Interviewer: The target is a bacterial monooxygenase: MNRVSSAAGRDTGISDRTPENPVRVILWCRQPTAGPADLQAAYHEVSGRLQGTEGLLGNALWESVLDPGGWLVVSEWVSFAAFRRWEQGPEHRAATAPLRPYQDATRSRTYDLYRVRAAY

The starting nanobody, numbered sequentially like the target, is: QVQLQESGGGLVQAGGSLRLSCAASGSTYIYDEMTWYRQAPGKQREWVATMDSDGSTIYASSVEGRFTLSRDNAKNTVYLQMNSLKPEDTAVYYCNLGRWRAQYWGQGTQVTVSS

Modelled complex:
Amino acid sequence: MNRVSSAAGRDTGISDRTPENPVRVILWCRQPTAGPADLQAAYHEVSGRLQGTEGLLGNALWESVLDPGGWLVVSEWVSFAAFRRWEQGPEHRAATAPLRPYQDATRSRTYDLYRVRAAY
Amino acid sequence: QVQLQESGGGLVQAGGSLRLSCAASGSTYIYDEMTWYRQAPGKQREWVATMDSDGSTIYASSVEGRFTLSRDNAKNTVYLQMNSLKPEDTAVYYCNLGRWRAQYWGQGTQVTVSS
């Protein structure tokens, strides 16, 4: 999703804002040696807990085709600010706890963030 | 436009069975991921079971062994067979069909399990 930033602010009872680009959050995961079922269950539990979260546009579970056992949990947020409000809020740790055992321990970050500058 | 309609809920005694249906209309959606969630009054939405696009299934531990997903491609319908029902299964059951940002929800069907 591409959004062209507007310089205009408006305050007619609605917040004055420059449009912000969506962000995508990437969480690297690895499946257990016993197989992916527990990771998949954890993803679905987290997704149920996140339903209705302000600013969350969607999420997905991606299995790597080229790196057997590698997985991504990806989410998209209306803006970086929306993601940060949720991340800094009181519920995020409990909501995402089921996924923590599957985070890829070999990575220096638990997640990464990308601003969407163009999409078709 | 995708529309989902759940059906098959009702009142049943503990130990009984119900079969829920989630019928999709608009195009061929049964090849997408189909998930059942449930929500009781005053509680957060709880994941129940998911059928992946390849037909594989996974279940929440609270229902595994009692609930079974199946699908009928000709009818664009996924079924949740619920056996050995308990009062704790009382909830509105919702089906979800979606990819990434294009998610669709049904209106829900009430399941009430009396002791």
């Amino acid at each position: 999703m591409n959004r062209v930033s507007s310089a205009a602010g408006r305050d007619t009872g609605i917040s004055d804002r420059t449009p912000e680009n969506p962000v995508r959050v990437i969480l690297w995961c690895r499946q257990p040696t016993a197989g992916p079922a527990d990771l998949q269950a954890a993803y679905h539990e987290v997704s149920g807990r996140l339903q209705g979260t302000e600013g969350l546009l969607g999420n997905a579970l991606w299995e790597s085709v080229l790196d057997p056992g590698g997985w991504l949990v990806v989410s998209e947020w209306v803006s970086f600010a929306a993601f940060r409000r949720w991340e800094q809020g009181p519920e995020h740790r409990a909501a995402t706890a089921p996924l923590r055992p599957y985070q890829d321990a070999t990575r220096s970050r638990t997640y990464d963030l990308y601003r969407v500058r163009a999409a078709y | 436009q995708v529309q989902l309609q759940e059906s098959g809920g009702g009142l049943v005694q503990a130990g009984g069975s119900l079969r829920l249906s989630c019928a999709a209309s608009g195009s061929t959606y049964i090849y997408d991921e189909m998930t059942w969630y449930r929500q009781a009054p005053g509680k957060q939405r709880e994941w129940v079971a998911t059928m992946d696009s390849d037909g594989s299934t996974i279940y929440a531990s609270s229902v595994e062994g009692r609930f079974t997903l199946s699908r009928d491609n000709a009818k664009n319908t996924v079924y949740l067979q619920m056996n050995s029902l308990k009062p704790e299964d009382t909830a509105v059951y919702y089906c979800n069909l979606g990819r990434w940002r294009a998610q669709y929800w049904g209106q829900g069907t009430q399941v009430t399990v009396s002791s």

Designer: Every structure and every effect on binding here comes from computation, not measurement.

Interviewer: The first round makes T50I in the nanobody's CDR2. What happens?

Designer: It is predicted to impair binding severely. Thr50 packs against the target's His44 and hydrogen-bonds to it, whereas the Ile50 variant has no reliable pose. Isoleucine is bulkier and lacks the hydroxyl, and either difference could matter.

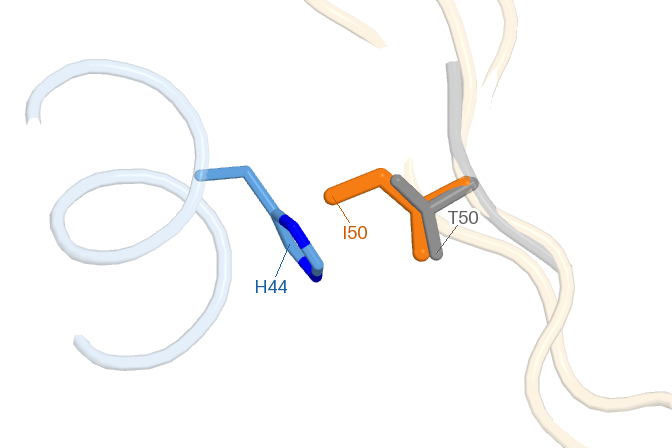
T50I laid onto the earlier pose near His44, with the old side chain gray, the new one orange and target residues blue. In every panel, a dashed line is a polar contact in that particular model; only those that persist from model to model count as bonds in the text.

Interviewer: What about T50S with D52Q, also in CDR2?

Designer: The pair is predicted to improve binding and becomes the template, the design that further mutations build on. Ser50 keeps both interactions with His44. Asp52 has no steady contact, but the longer, neutral Gln52 hydrogen-bonds to the target's Gln40. That may help, though the two mutations' effects can't be separated.

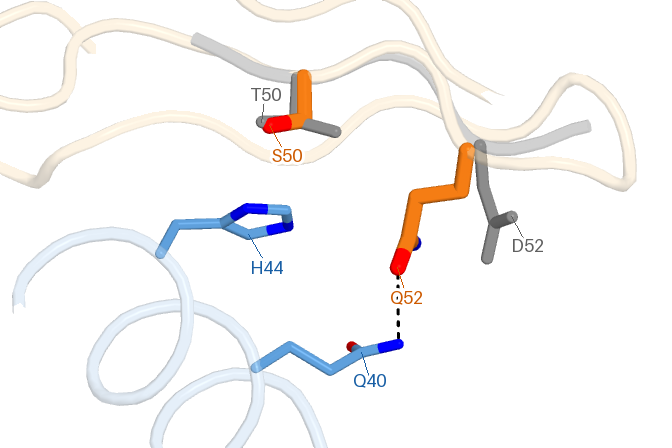
T50S and D52Q beside the target's Gln40 and His44.

Interviewer: And S50Q?

Designer: That is predicted to impair binding sharply, leaving no dependable pose. Glutamine can hydrogen-bond too, but it may be too long to replace serine against the target's His44.

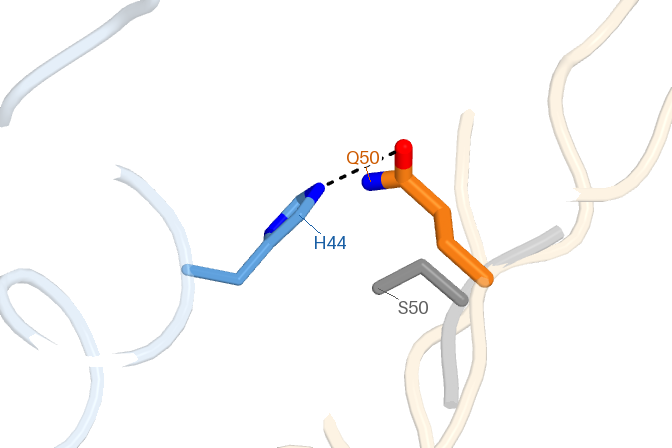
S50Q next to the target's His44.

Interviewer: How do G98A and R101K fare in CDR3?

Designer: Together they are predicted to improve binding, so both join the template. Lys101 preserves arginine's salt bridge to the target's Glu76 and packs against Glu76 and Leu57, despite lying near the positive Arg24. Neither glycine nor alanine at 98 makes steady contact, though alanine might stiffen the loop. The nanobody's Glu33 also loses a hydrogen bond to His44, so the contacts only partly explain the gain.

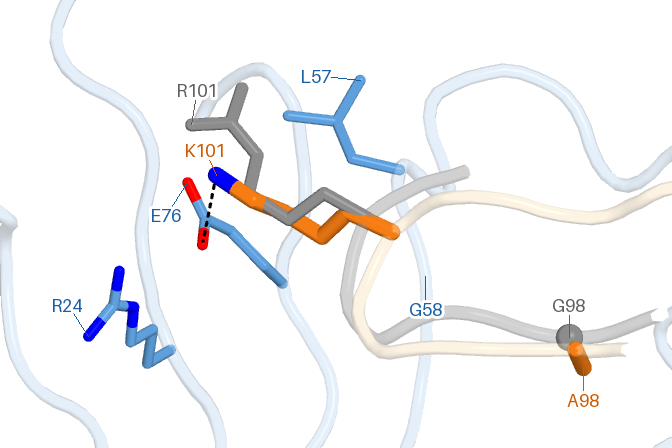
R101K and G98A, with the target's Arg24, Leu57, Gly58 and Glu76.

Interviewer: Next come I58N in CDR2 and W100F in CDR3.

Designer: These are predicted to impair binding badly, and the pose becomes uncertain. Ile58 rests on the target's helix at Gln40 and His44, while Trp100 covers strand residues Gly58 to Ala60 and Val74 to Glu76. Polar asparagine and a smaller ring both offer less nonpolar surface, so either could be responsible.

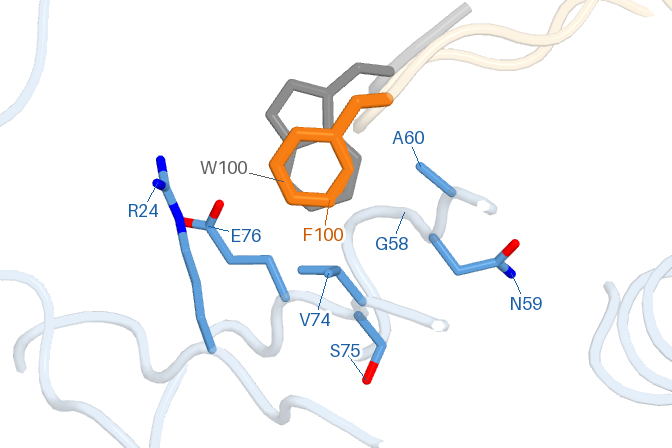
W100F among target residues including Asn59, Ala60, Val74 and Glu76.

Interviewer: Suppose S50T and K101R restore two original residues.

Designer: Binding is predicted to stay about the same, and the template stands. Thr50 packs on the target's His44 without serine's hydrogen bond. Arg101 keeps the Glu76 salt bridge, loses the Leu57 contact and avoids the close approach to Arg24. Both substitutions conserve the chemistry, which may be why they are tolerated.

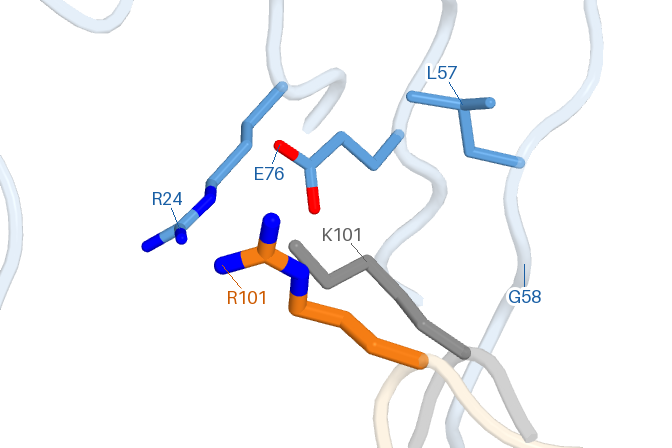
K101R near the target's Arg24, Leu57, Gly58 and Glu76.

Interviewer: What do S50P and Q52N do?

Designer: They are predicted to impair binding heavily, with no convincing pose. Proline removes the hydroxyl that bonds to the target's His44 and may distort the nanobody's strand. Asparagine is one carbon shorter than glutamine and might fall short of Gln40.

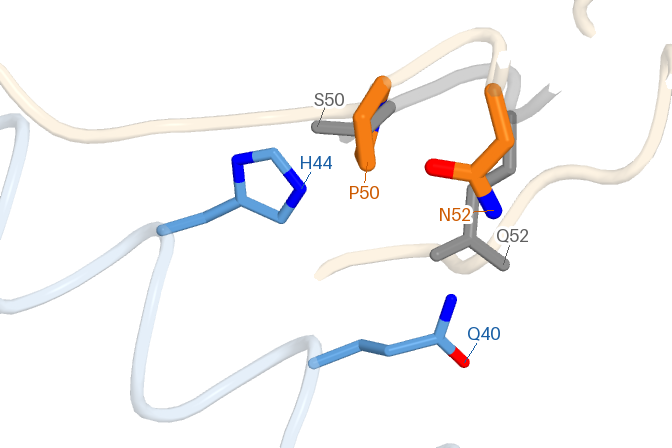
Q52N and S50P by the target's Gln40 and His44.

Interviewer: And T35V in CDR1, together with I58L?

Designer: Predicted binding is essentially unchanged, so neither is kept. Like threonine, Val35 only grazes the target's His44. Leu58 packs against Ala37 and Gln40 instead of Gln40 and His44, suggesting that a similar aliphatic side chain can find comparable support along the helix.

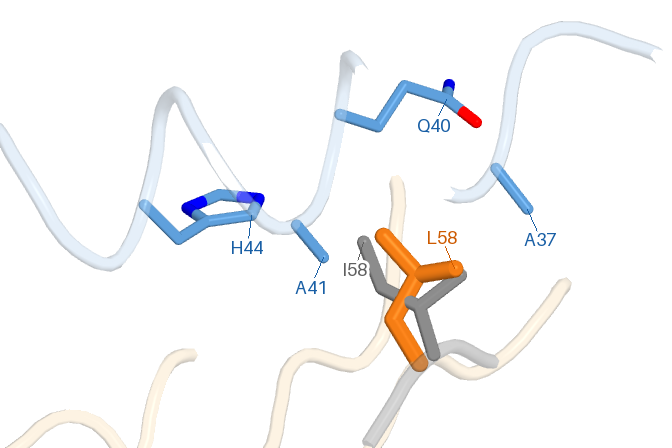
I58L alongside the target's Ala37, Gln40, Ala41 and His44.

Interviewer: What about two aromatics, I58F and K101Y?

Designer: This combination is predicted to impair binding greatly, and no trustworthy pose emerges. Tyrosine can't replace lysine's salt bridge to the target's Glu76, and phenylalanine may be too bulky where Ile58 meets the helix.

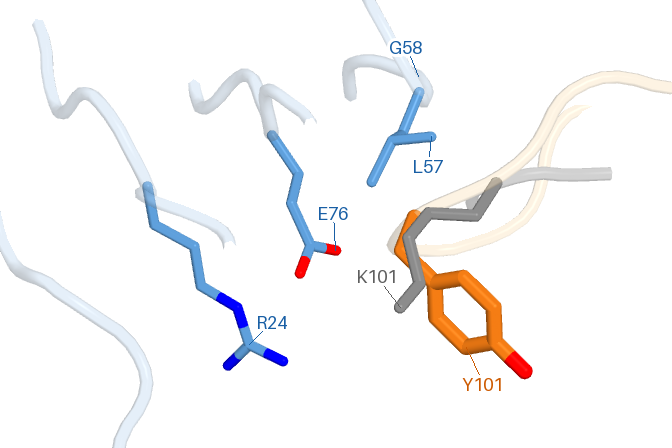
K101Y with the target's Arg24, Leu57, Gly58 and Glu76.

Interviewer: How does S50Q behave now that the template carries Ala98 and Lys101?

Designer: Again it is predicted to impair binding sharply, without a settled pose. The CDR3 changes apparently don't make up for losing serine's short hydrogen-bonding contact with the target's His44.

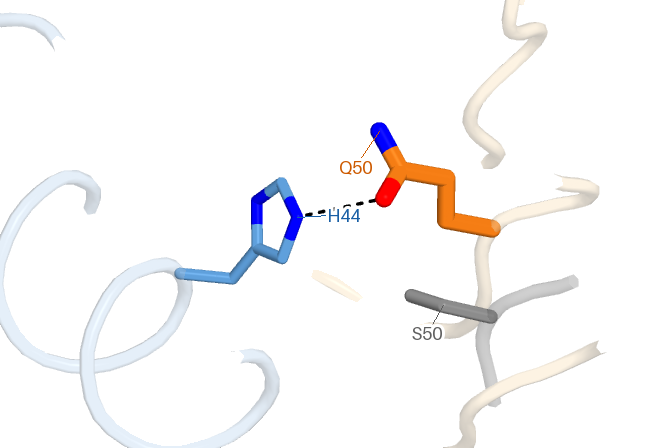
S50Q beside the target's His44.

Interviewer: The next round pairs W100T with K101Y.

Designer: That is predicted to impair binding severely, leaving the placement in doubt. Threonine is far too small to cover the target's strands as tryptophan does, and tyrosine removes the charge facing Glu76. Either loss might be enough.

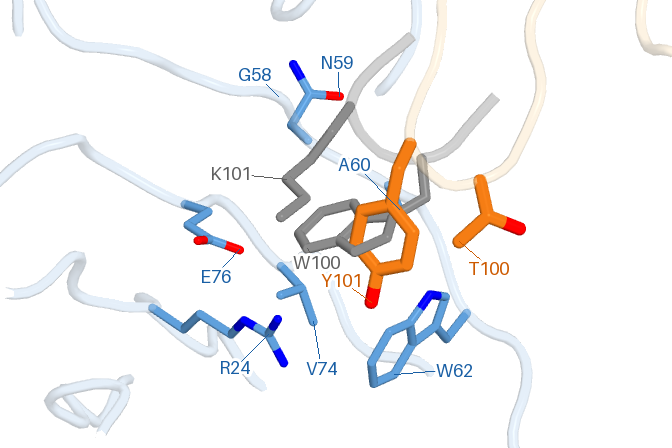
W100T and K101Y laid onto the earlier pose, near target residues including Arg24, Asn59, Ala60 and Glu76.

Interviewer: And K101A by itself?

Designer: Even alone, it is predicted to impair binding greatly, with no reliable pose. Alanine has neither the charge to pair with the target's Glu76 nor lysine's reach toward Leu57. Since arginine is tolerated, I infer that a long, positive side chain matters here.

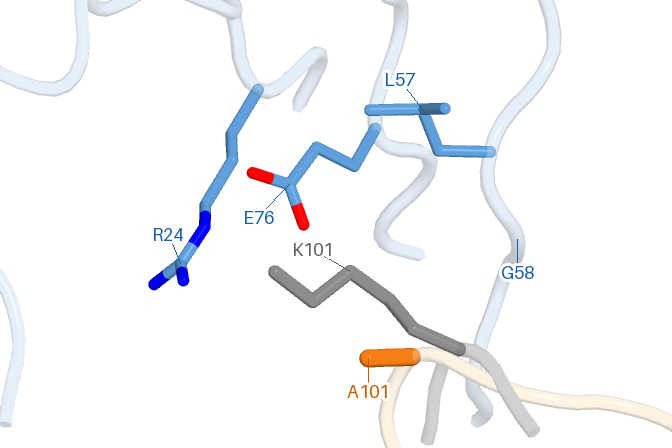
K101A facing the target's Arg24, Leu57, Gly58 and Glu76.

Interviewer: What does S50E do?

Designer: It is predicted to impair binding badly, and the pose is uncertain. Glutamate could in principle pair with the target's His44, but it shares glutamine's length and would bring a charge into what seems a snug site.

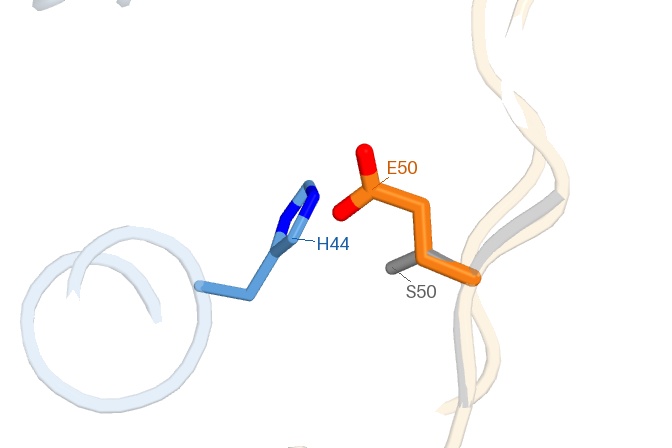
S50E laid onto the earlier pose at the target's His44.

Interviewer: How about E33T in CDR1?

Designer: This mutation is predicted to improve binding substantially, and it enters the template. Glu33 has no steady contact by now, and Thr33 only brushes the target's His44, so the main changes lie elsewhere. The nanobody's Gln52 gives up its hydrogen bond to Gln40 to bond with and pack against His44. Framework Tyr37 trades a hydrogen bond to the His44 backbone for one to the target's Gln51, while Trp100 loses contact with Val74. Removing an unpaired charge perhaps lets the surfaces settle together better.

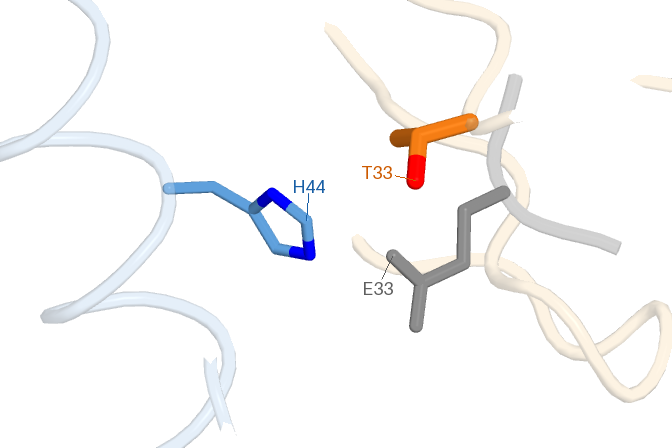
E33T near the target's His44.

Interviewer: Then S50T with Q52N?

Designer: The pair is predicted to impair binding markedly. Thr50 still packs on the target's His44, but both hydrogen bonds from these positions disappear, and Asn52 hardly reaches Gln40 or His44. Tyr37 returns from Gln51 to the His44 backbone, Ile58 loses the target's Ala41, and Trp100 loses Gly58. Threonine is tolerated in an earlier round, so I suspect the shortened residue 52, though it isn't isolated.

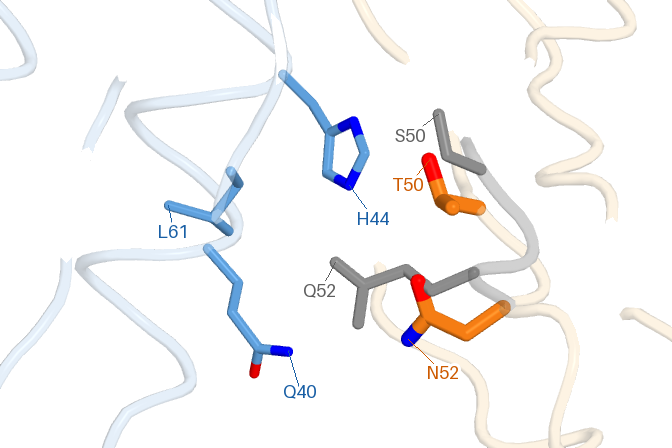
Q52N and S50T with the target's Gln40, His44 and Leu61.

Interviewer: And T33S with S50L?

Designer: They are predicted to impair binding strongly. Ser33 makes no steady contact, and Leu50 packs against the target's His44 but can't hydrogen-bond to it. Gln52 moves back to Gln40 and Tyr37 to the His44 backbone, while Trp100 picks up Arg24. Much of the rearrangement seen with E33T is undone, through either mutation or both.

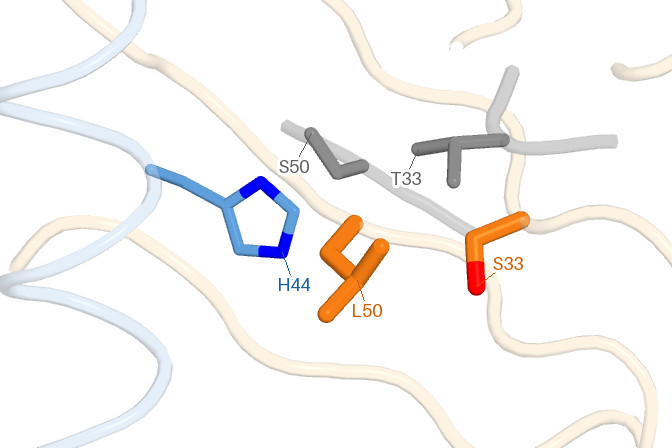
S50L and T33S around the target's His44.

Interviewer: Which design comes out best overall?

Designer: The template carrying E33T, T50S, D52Q, G98A and R101K. Its modelled interface is confident, and it is predicted to bind far better than the starting nanobody.

Its sequence is: QVQLQESGGGLVQAGGSLRLSCAASGSTYIYDTMTWYRQAPGKQREWVASMQSDGSTIYASSVEGRFTLSRDNAKNTVYLQMNSLKPEDTAVYYCNLARWKAQYWGQGTQVTVSS

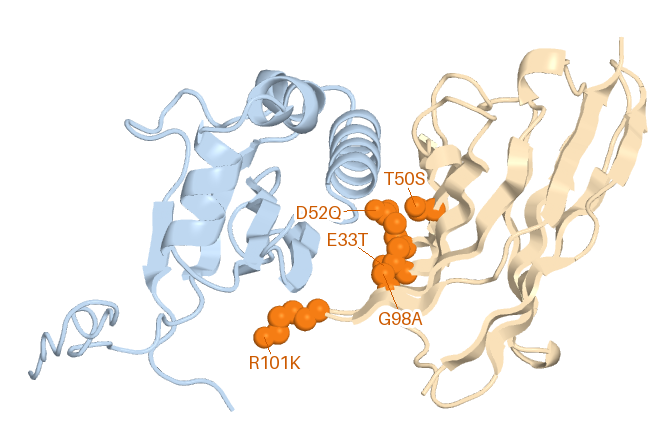
The final complex, with the target pale blue, the nanobody pale orange and side chains that differ from the start as orange spheres.

Interviewer: So what does this target want from a binder?

Designer: Around the target's His44, the predictions favor a small hydroxyl side chain at nanobody position 50, glutamine at 52 and threonine rather than glutamate at 33. Isoleucine at 58, or probably leucine, suits the same helix. Against the strands, they favor lysine or arginine at 101 to pair with Glu76, and keeping the broad ring of Trp100, although it is never changed alone. The nanobody's Tyr37, Trp47, Gln103 and Trp105 complete the interface without being varied, with Trp47 on the helix and the others meeting the target's Gln51.

The predictions argue against long or nonpolar residues at 50 and against losing the positive charge at 101. Less certainly, because these changes come only in pairs, they disfavor shortening 52, shrinking 100, or putting asparagine or phenylalanine at 58.